Reading a nanobody interface on arylmalonate decarboxylase

Let us begin with a glutamate on a helix of our target, arylmalonate decarboxylase from Alphaproteobacteria. Its carboxylate faces the binder, a nanobody, beside a patch of alanine and valine. Every structure and binding outcome here is a model's prediction, and none is an experimental measurement.

The target sequence is: MRSETLAAAQRAGLTDLEGMPRLGVLVPPANPTVEPELARLLLPAGKLYAARFPVMPDTTLDERNARYIDLYGPTLGQMAGLSLNAAVVGLTGPSYRLLPDGDRALSERLGTEAMKVATASHAIGCLLEALGVRRLALVSPYQKALTAQAVAYWEAAGHDVVQVVSLSETFRAYEMGTADVQRGLDGISGEAQAVVISGTGLLTLPAILAARQAGSVPVLSSNIACAWWLRRAAGVRVSAPVLEAVLPEVA

The starting nanobody is: EVQLVESGGRLVRTGGSLRLSCAASGFTFSKYIMGWFRQAPGKEREVVAAIVRSGVYSWHADFVKGRFTISRDNAKNTVYLQMNSLKPEDTAVYYCAAAEGFYEDGGLDEAYWGQGTQVTVSS

This is the structural model for those sequences.
């Protein structure tokens, strides 16, 4: 009776959440993409919880990026009652000022033995290492100065950034979708071993899947890397069909 | 001893061109972001351009867009600023900087600075 109850629920698409880890994400207040993309990538692991940073009116992206790091601890604290097994910071921009060593140190400082934490940029770095990537191409939704900071971050991590494709002269990531990402990926023509799509705010997954089915090298969005990292950090062993479809190398 | 030595600054007429050079020594040049700053009399120092370690990507301030080009030669430990279509408002002391981080507002992490080279643009 117990096993048939769960079997019937599973045939109806109701994943048994009992015993699954609780996973967290910190989200910029206007980012419309991190939560839905992570939720899809993590399925059937369905325990994803979000806390949002406060709105910062009348600020530039660079000003907000300087302020966000001080908010990571307090914002994680809003979820303290959930006993999260792992969490990610669902943005990349603030990490670029820290460079990879500082970003790793911040991630370690935010975590505990019971709850590992990574920034999105640190998660991407871990995934690039797991894939053995030296040469990467960068697709960036940022303005030029922040794009340069991203390149510097990956160079400091020991990667060769062999190509940069800019999607926009200004930050419009939250307004961009599949067609924009497809145009960015179509612009990749170098000898990169992987493509990194910067930022967490782009709707990327259909464009990535299409590129992979057409034979592209691995394409890592920030949200793909966060999903992969969360699963490893929390010991999730159940297969993740969406993640495996967009990045079969991690299956 | 870390040294950044700028050269090439001189008097030039409006519409003219100059190429500034900055020779680096005393550190591993290829591991630093390089940039150019300028300071006119009575004004704050401002970022002109920056170039990542490999040279694959560079950024220029809006006020020099299309006129100046930063480049680097890691084999020669040298960063350059090609300055075209010069205007009197480009008159300043130009400084070379090496840093681990370089930001839109001109902020730097772990920076070394040169002594500067004077560029004067006459009408």
């Amino acid at each position: 009776m117990r096993s048939e109850t769960l079997a019937a629920a599973q045939r109806a698409g109701l994943t048994d959440l009992e015993g699954m880890p609780r996973l967290g994400v910190l989200v910029p207040p206007a980012n419309p993409t991190v939560e839905p993309e992570l939720a899809r990538l993590l399925l059937p692991a369905g325990k994803l919880y979000a806390a949002r940073f406060p709105v910062m009116p009348d600020t530039t992206l660079d000003e907000r990026n300087a302020r966000y790091i001080d908010l990571y601890g307090p914002t994680l604290g809003q979820m303290a009652g959930l006993s999260l097994n792992a969490a990610v910071v669902g943005l990349t921009g603030p990490s670029y000022r820290l460079l990879p060593d500082g970003d790793r140190a911040l991630s370690e400082r935010l975590g505990t033995e019971a709850m590992k934490v990574a920034t999105a940029s640190h998660a991407i770095g871990c995934l690039l290492e797991a894939l053995g990537v030296r040469r990467l191409a960068l697709v960036s939704p940022y303005q030029k100065a922040l794009t340069a900071q991203a390149v510097a971050y990956w160079e400091a991590a020991g990667h060769d950034v062999v190509q940069v494709v800019s999607l926009s002269e200004t930050f419009r990531a939250y307004e961009m979708g599949t067609a924009d990402v497809q145009r960015g990926l179509d612009g990749i023509s170098g000898e990169a071993q992987a493509v990194v799509i910067s930022g967490t705010g782009l709707l990327t997954l259909p464009a990535i899947l299409a590129a992979r089915q057409a034979g592209s090298v691995p394409v890592l969005s920030s949200n793909i890397a966060c999903a992969w990292w969360l699963r490893r950090a929390a010991g999730v062993r159940v297969s993740a069909p969406v993640l495996e479809a967009v990045l079969p190398e991690v299956a | 001893e870390v040294q950044l030595v700028e050269s090439g600054g001189r008097l030039v007429r409006t519409g003219g061109s100059l190429r500034l050079s900055c020779a680096a020594s005393g550190f591993t040049f290829s591991k630093y972001i390089m940039g150019w700053f300028r300071q006119a009399p009575g004004k704050e120092r401002e970022v002109v351009a920056a170039i990542v370690r490999s040279g694959v990507y560079s950024w220029h301030a809006d006020f020099v867009k299309g006129r100046f080009t930063i480049s680097r030669d890691n084999a020669k430990n040298t960063v350059y600023l090609q300055m075209n279509s010069l205007k009197p408002e480009d008159t300043a002391v130009y400084y070379c900087a090496a840093a681990e981080g370089f930001y839109e507002d001109g902020g730097l992490d772990e920076a070394y600075w040169g002594q500067g080279t004077q560029v004067t643009v006459s009408s």

Numbering is sequential along each chain and follows no antibody scheme. Our glutamate is target Glu155, and it forms hydrogen bonds with Arg53 and Ser54 in the binder's CDR2 loop. Binder Val52, Tyr57 and Trp59 lie along the same helix, while Ile33 in CDR1 rests on target Ala152. From CDR3, Tyr103 reaches target Arg97 and Gln149. Each trial modifies the best design so far and is compared with it.

Trial 1. We change binder Ser54 to Asp, and the model finds the variant far less likely to bind. The serine hydrogen bonds to target Glu155 through both backbone and side chain; with aspartate, no reliable complex is predicted. Plausibly the small hydroxyl is hard to replace, and a negative charge beside the glutamate adds repulsion.

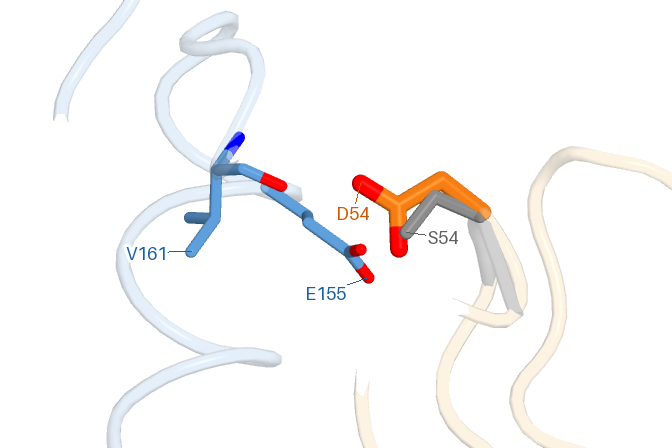
Binder Ser54 to Asp, overlaid on the earlier pose, with the old side chain gray, the new one orange, and target Glu155 and Val161 blue. Throughout, dashed lines are the polar contacts of just the one model drawn; the text follows the consensus of the predictions, so the two can differ.

Trial 2. Binder Phe102 to Gln also makes binding far less likely, by the model. The phenylalanine only grazes target Gln149, yet the glutamine variant cannot be placed with confidence. So light a contact does not explain the loss, although this position may need a hydrophobic side chain.

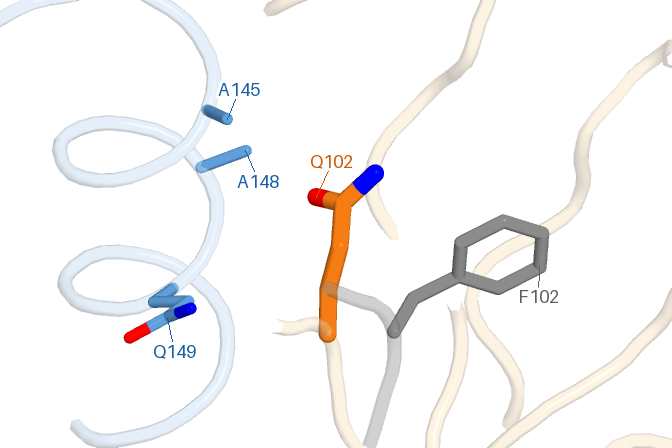
Binder Phe102 to Gln, beside target Ala145, Ala148 and Gln149.

Trial 3. With binder Phe102 to Leu, the design is predicted to be more likely to bind. Where the ring made a glancing contact, leucine settles against target Ala148 and Gln149, and its backbone hydrogen bonds to Gln149. Elsewhere, binder Arg53 gains contact with target Ala156, and binder Glu104 leaves target Ala145. A compact hydrophobic group seems to suit the helix surface here, and we carry Leu102 forward.

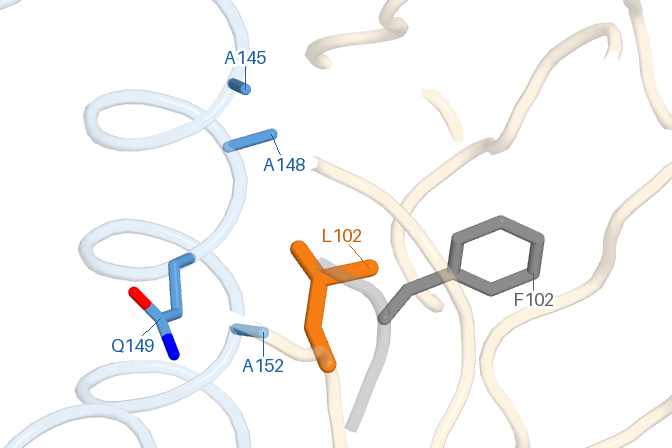
Binder Phe102 to Leu, with target Ala145, Ala148, Gln149 and Ala152.

Trial 4. Now take binder Glu104 to Arg, Asp105 to Arg and Gly106 to Ala together: the model rates this variant far less likely to bind. Beforehand, Glu104 forms a salt bridge with target Arg97 and lies against Asp62 and Gln149, while binder Asp105 and Gly106 skim target Asp62 and Ala145, respectively. Afterward, no dependable arrangement emerges. Added positive charge near Arg97 or a stiffer loop could be responsible.

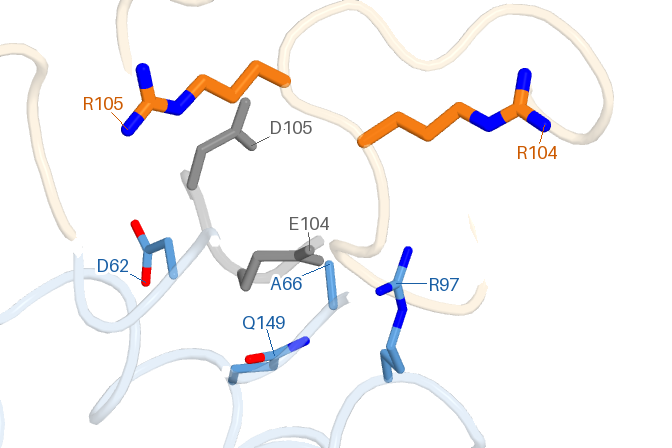
Binder Glu104 to Arg and Asp105 to Arg, overlaid on the earlier pose near target Asp62, Arg97 and Gln149.

Trial 5. Combining binder Val52 to Asn, Leu102 to Asn and Tyr103 to His leaves the design far less likely to bind in the prediction. Val52 had covered target Ala148, Val151 and Glu155, Leu102 had rested on Ala148 and Gln149, and Tyr103 had only brushed Gln149. The variant's placement is uncertain. Polar amides probably match this largely nonpolar patch poorly, but we cannot separate the substitutions.

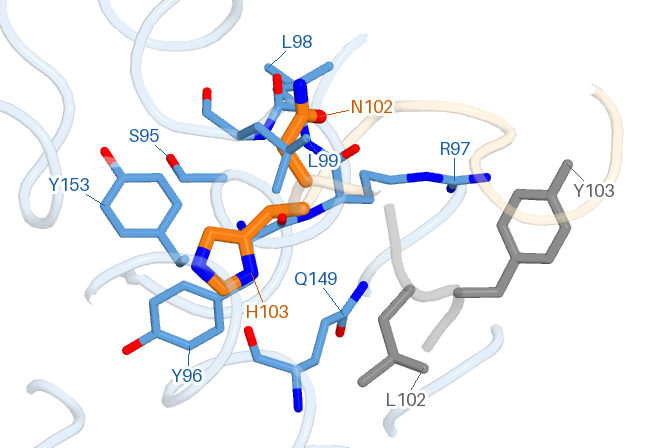
Binder Leu102 to Asn and Tyr103 to His, overlaid on the earlier pose near target Arg97, Gln149 and Tyr153.

Trial 6. Binder Tyr57 to Asp is, by the model, far less likely to bind. The tyrosine spreads across target Lys144, Thr147, Ala148 and Val151 on the helix and reaches Val164 on a strand. Aspartate yields no convincing complex, presumably because a short side chain cannot cover that broad surface.

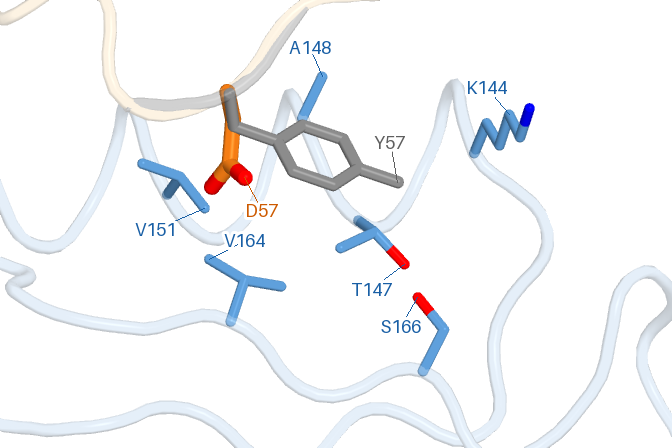
Binder Tyr57 to Asp, overlaid on the earlier pose among target Lys144, Thr147, Val151 and Val164.

Trial 7. Next comes binder Ser54 to Lys, and the computed result is a design far less likely to bind. You might expect lysine to pair with target Glu155, but it merely leans against it, and the serine's hydrogen bonds disappear. Binder Ile33 and Arg53 lose their hold on target Ala152, and binder Val52 leaves Glu155. New contacts, from binder Val56 to target Val162 and Gln163 and a salt bridge from binder Lys65 to target Glu169, do not compensate. Geometry seems to matter more here than opposite charge.

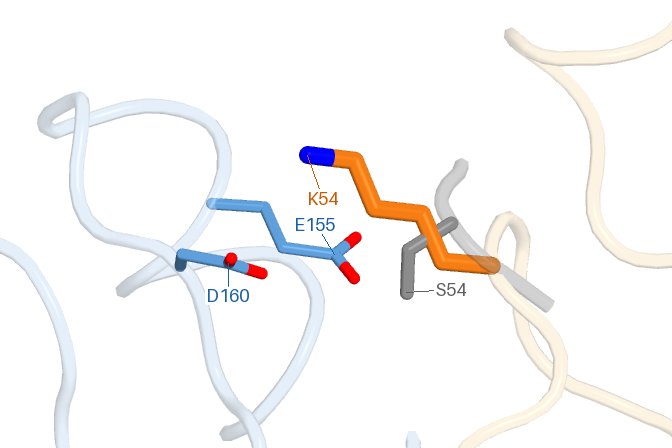
Binder Ser54 to Lys, beside target Glu155 and Asp160.

Trial 8. Changing binder Trp59 to Glu makes the design less likely to bind, according to the model. Both side chains sit against target Lys144 and Ala145, so the partners alone do not explain the difference. An aromatic ring may cover the alanine and the lysine's hydrocarbon stem better. We keep the tryptophan.

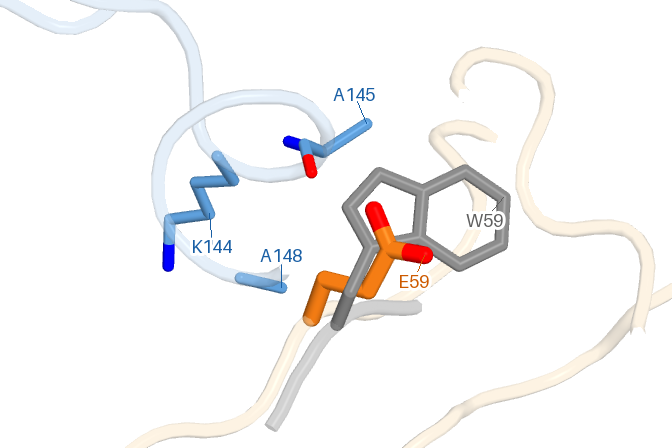
Binder Trp59 to Glu, with target Lys144, Ala145 and Ala148.

Trial 9. For binder Ser54 to Asn, the prediction is that binding becomes far less likely. Serine's hydrogen bonds to target Glu155 give way to a complex the model cannot settle. Asparagine is neutral and can donate hydrogen bonds too, which suggests that serine's size and reach matter as well as its polarity.

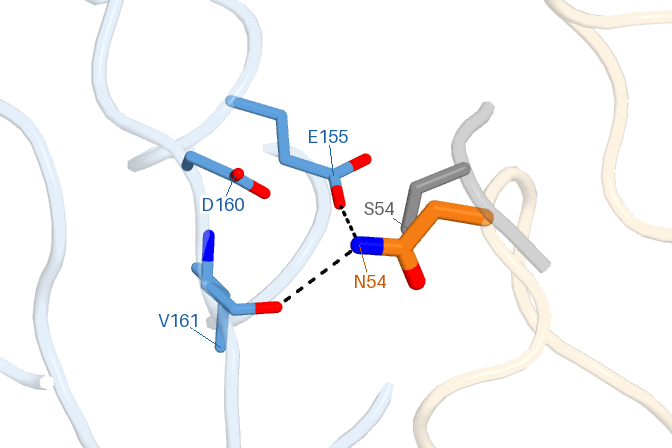
Binder Ser54 to Asn, near target Glu155, Asp160 and Val161.

Trial 10. Binder Ser54 to Phe, Leu102 to Thr and Glu104 to Tyr together give a variant the model judges far less likely to bind. They remove the hydroxyl bonded to target Glu155, shorten the side chain on target Ala148 and Gln149, and erase the charge paired with target Arg97. No trustworthy pose remains. Losing the serine could be enough, though this trial does not isolate it.

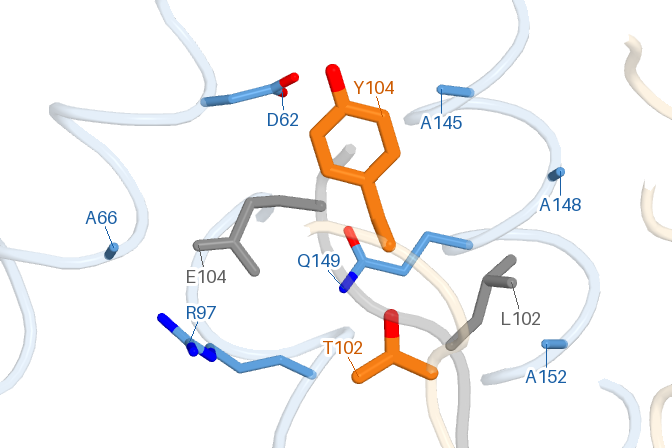
Binder Glu104 to Tyr and Leu102 to Thr, overlaid on the earlier pose near target Asp62, Arg97, Ala148 and Gln149.

Trial 11. We change binder Glu104 to Ala, and the design is more likely to bind, by the model. The salt bridge to target Arg97 and the contact with Gln149 go, but alanine nestles against target Leu61 and its backbone hydrogen bonds to target Asp62. Perhaps holding a carboxylate near Asp62 costs more than the salt bridge returns. Ala104 joins Leu102 in the best design so far.

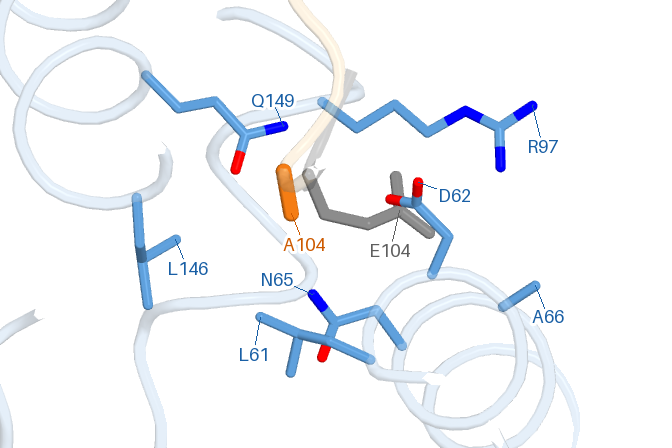
Binder Glu104 to Ala, among target Leu61, Asp62, Arg97 and Gln149.

Trial 12. With binder Tyr57 to Ile, Gly101 to Asn and Gly107 to Ser, binding is predicted to be far less likely. Gly101 had lightly touched target Leu99 and Gly107 had no lasting partner, whereas Tyr57 had spanned helix and strand. The variant finds no secure position. The missing ring is the natural suspect, though replacing glycines can also reshape a loop.

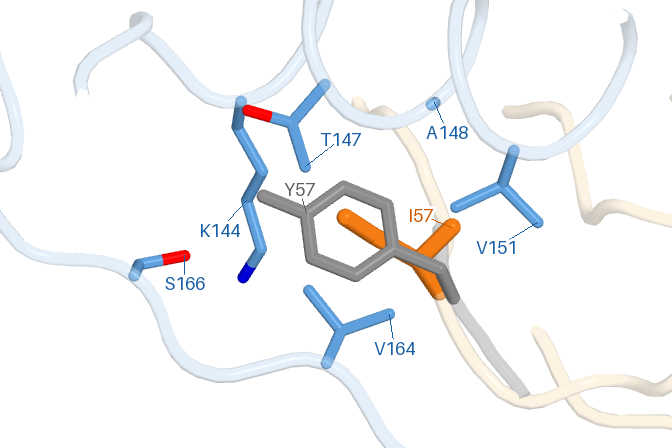
Binder Tyr57 to Ile, with target Lys144, Thr147, Val151 and Val164.

Trial 13. Binder Tyr57 to Gly comes out of the model far less likely to bind. The side chain that stretched from target Lys144 to Val164 is gone, and so is any well-defined complex. Since glycine adds no charge, lost surface coverage is the simplest reading, and it fits the aspartate result too.

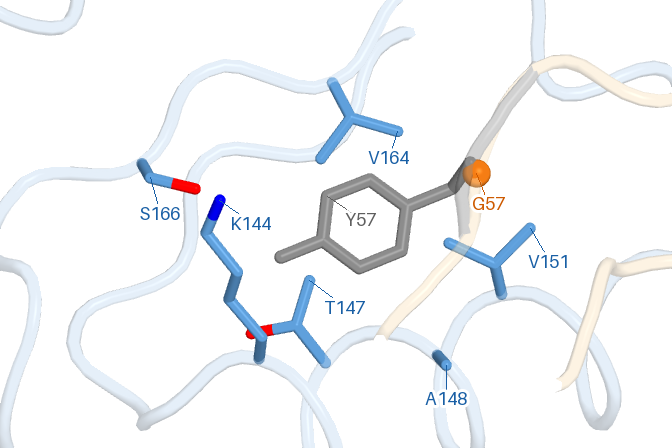
Binder Tyr57 to Gly, overlaid on the earlier pose beside target Lys144, Ala148, Val151 and Val164.

Trial 14. Consider binder Val52 to Thr, Arg53 to Ala and Glu100 to Arg, which together make modelled binding far less likely. Threonine keeps target Ala148 and Val151 but loses Glu155. Arg53 had hydrogen bonded to target Ala152 and Glu155 and formed a salt bridge with the latter; alanine hardly reaches Glu155. Arg100, like the glutamate it replaces, only skims the target, and binder Ala104 shifts its packing from target Leu61 to Asp62. The weakened network around Glu155 is a likely cause.

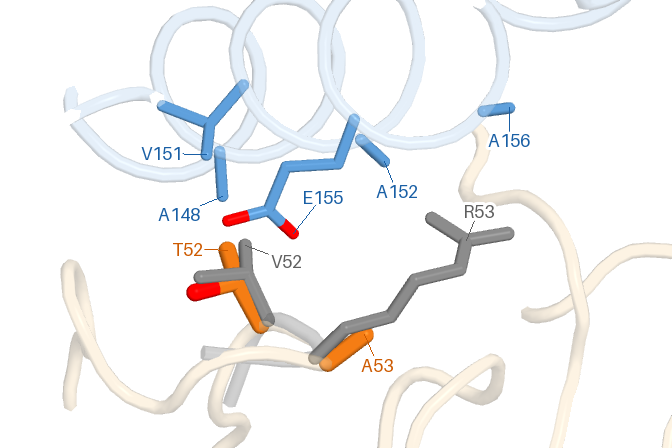
Binder Val52 to Thr and Arg53 to Ala, with target Val151, Ala152 and Glu155.

Trial 15. Binder Arg53 to Lys, Tyr57 to Phe and Gly106 to Lys produce a design that is far less likely to bind, by the model. Lys53 keeps its packing and backbone hydrogen bond with target Glu155, but loses the salt bridge and the contacts with Ala152 and Ala156. Phe57 loses target Val151, and Lys106 lacks even glycine's faint touch on target Ala145. Binder Leu102 also stops packing against target Gln149, and binder Ala104 lets go of target Leu61 and Asp62. These scattered losses may add up.

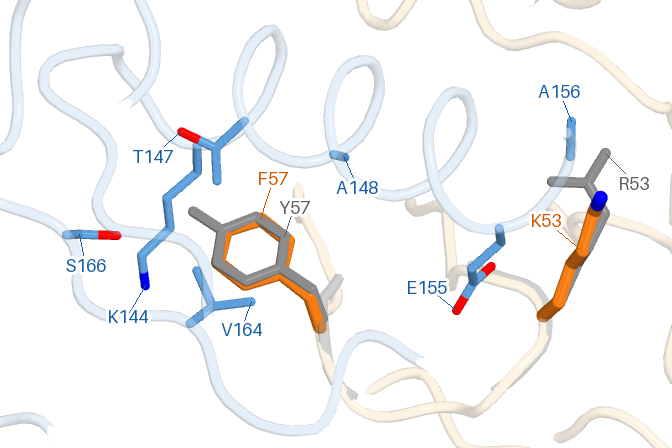
Binder Tyr57 to Phe and Arg53 to Lys, with target Lys144, Ala148, Glu155 and Val164.

Trial 16. We combine binder Trp59 to Phe, Gly101 to Asn and Leu102 to Phe, and the model finds the design far more likely to bind. Where glycine only grazed target Leu99, Asn101 lies against it and hydrogen bonds to the backbone of target Tyr96 and Arg97. Phe59 retains target Lys144 and Ala145. Phe102 covers target Ala148 and Gln149 without leucine's backbone hydrogen bond, and binder Ala104 gives up target Leu61 and its hydrogen bond to Asp62. The asparagine's bonds are an appealing explanation, but no variant isolates them. We keep all three substitutions.

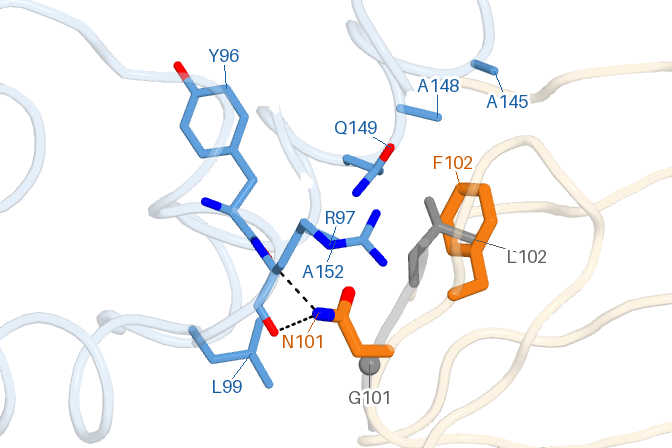
Binder Leu102 to Phe and Gly101 to Asn, with target Tyr96, Arg97, Leu99, Ala148 and Gln149.

That gives us the best design overall, predicted to be far more likely to bind than the start. It carries Trp59 to Phe, Gly101 to Asn and Glu104 to Ala, with position 102 back at phenylalanine.

Its sequence is: EVQLVESGGRLVRTGGSLRLSCAASGFTFSKYIMGWFRQAPGKEREVVAAIVRSGVYSFHADFVKGRFTISRDNAKNTVYLQMNSLKPEDTAVYYCAAAENFYADGGLDEAYWGQGTQVTVSS

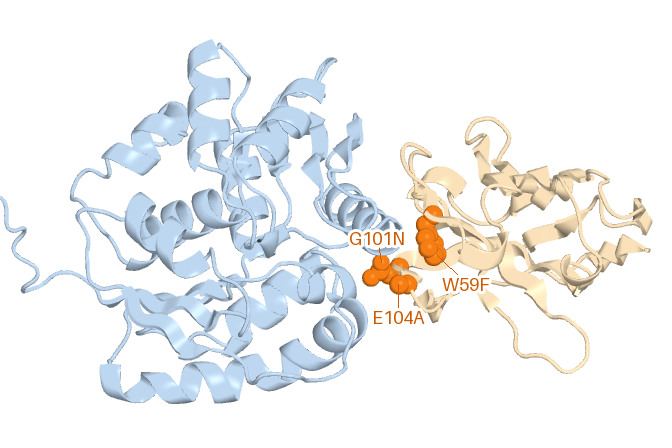
The whole final complex, with the target pale blue, the binder pale orange, and side chains that differ from the start as orange spheres.

So what does this target want? The predictions favor a CDR2 that holds target Glu155 with a small hydroxyl at binder position 54 and an arginine at 53. Along the helix they favor hydrophobic cover from binder Ile33 and Val52, a broad tyrosine at 57, an aromatic ring at 59, and leucine or phenylalanine at 102, depending on the accompanying residues. They also favor a small, neutral alanine at 104 beside target Asp62 and, in the final combination, an asparagine at 101 that reaches the target backbone. They argue against enlarging or charging binder Ser54, stripping the ring from 57, placing an acid at 59, or making 102 polar.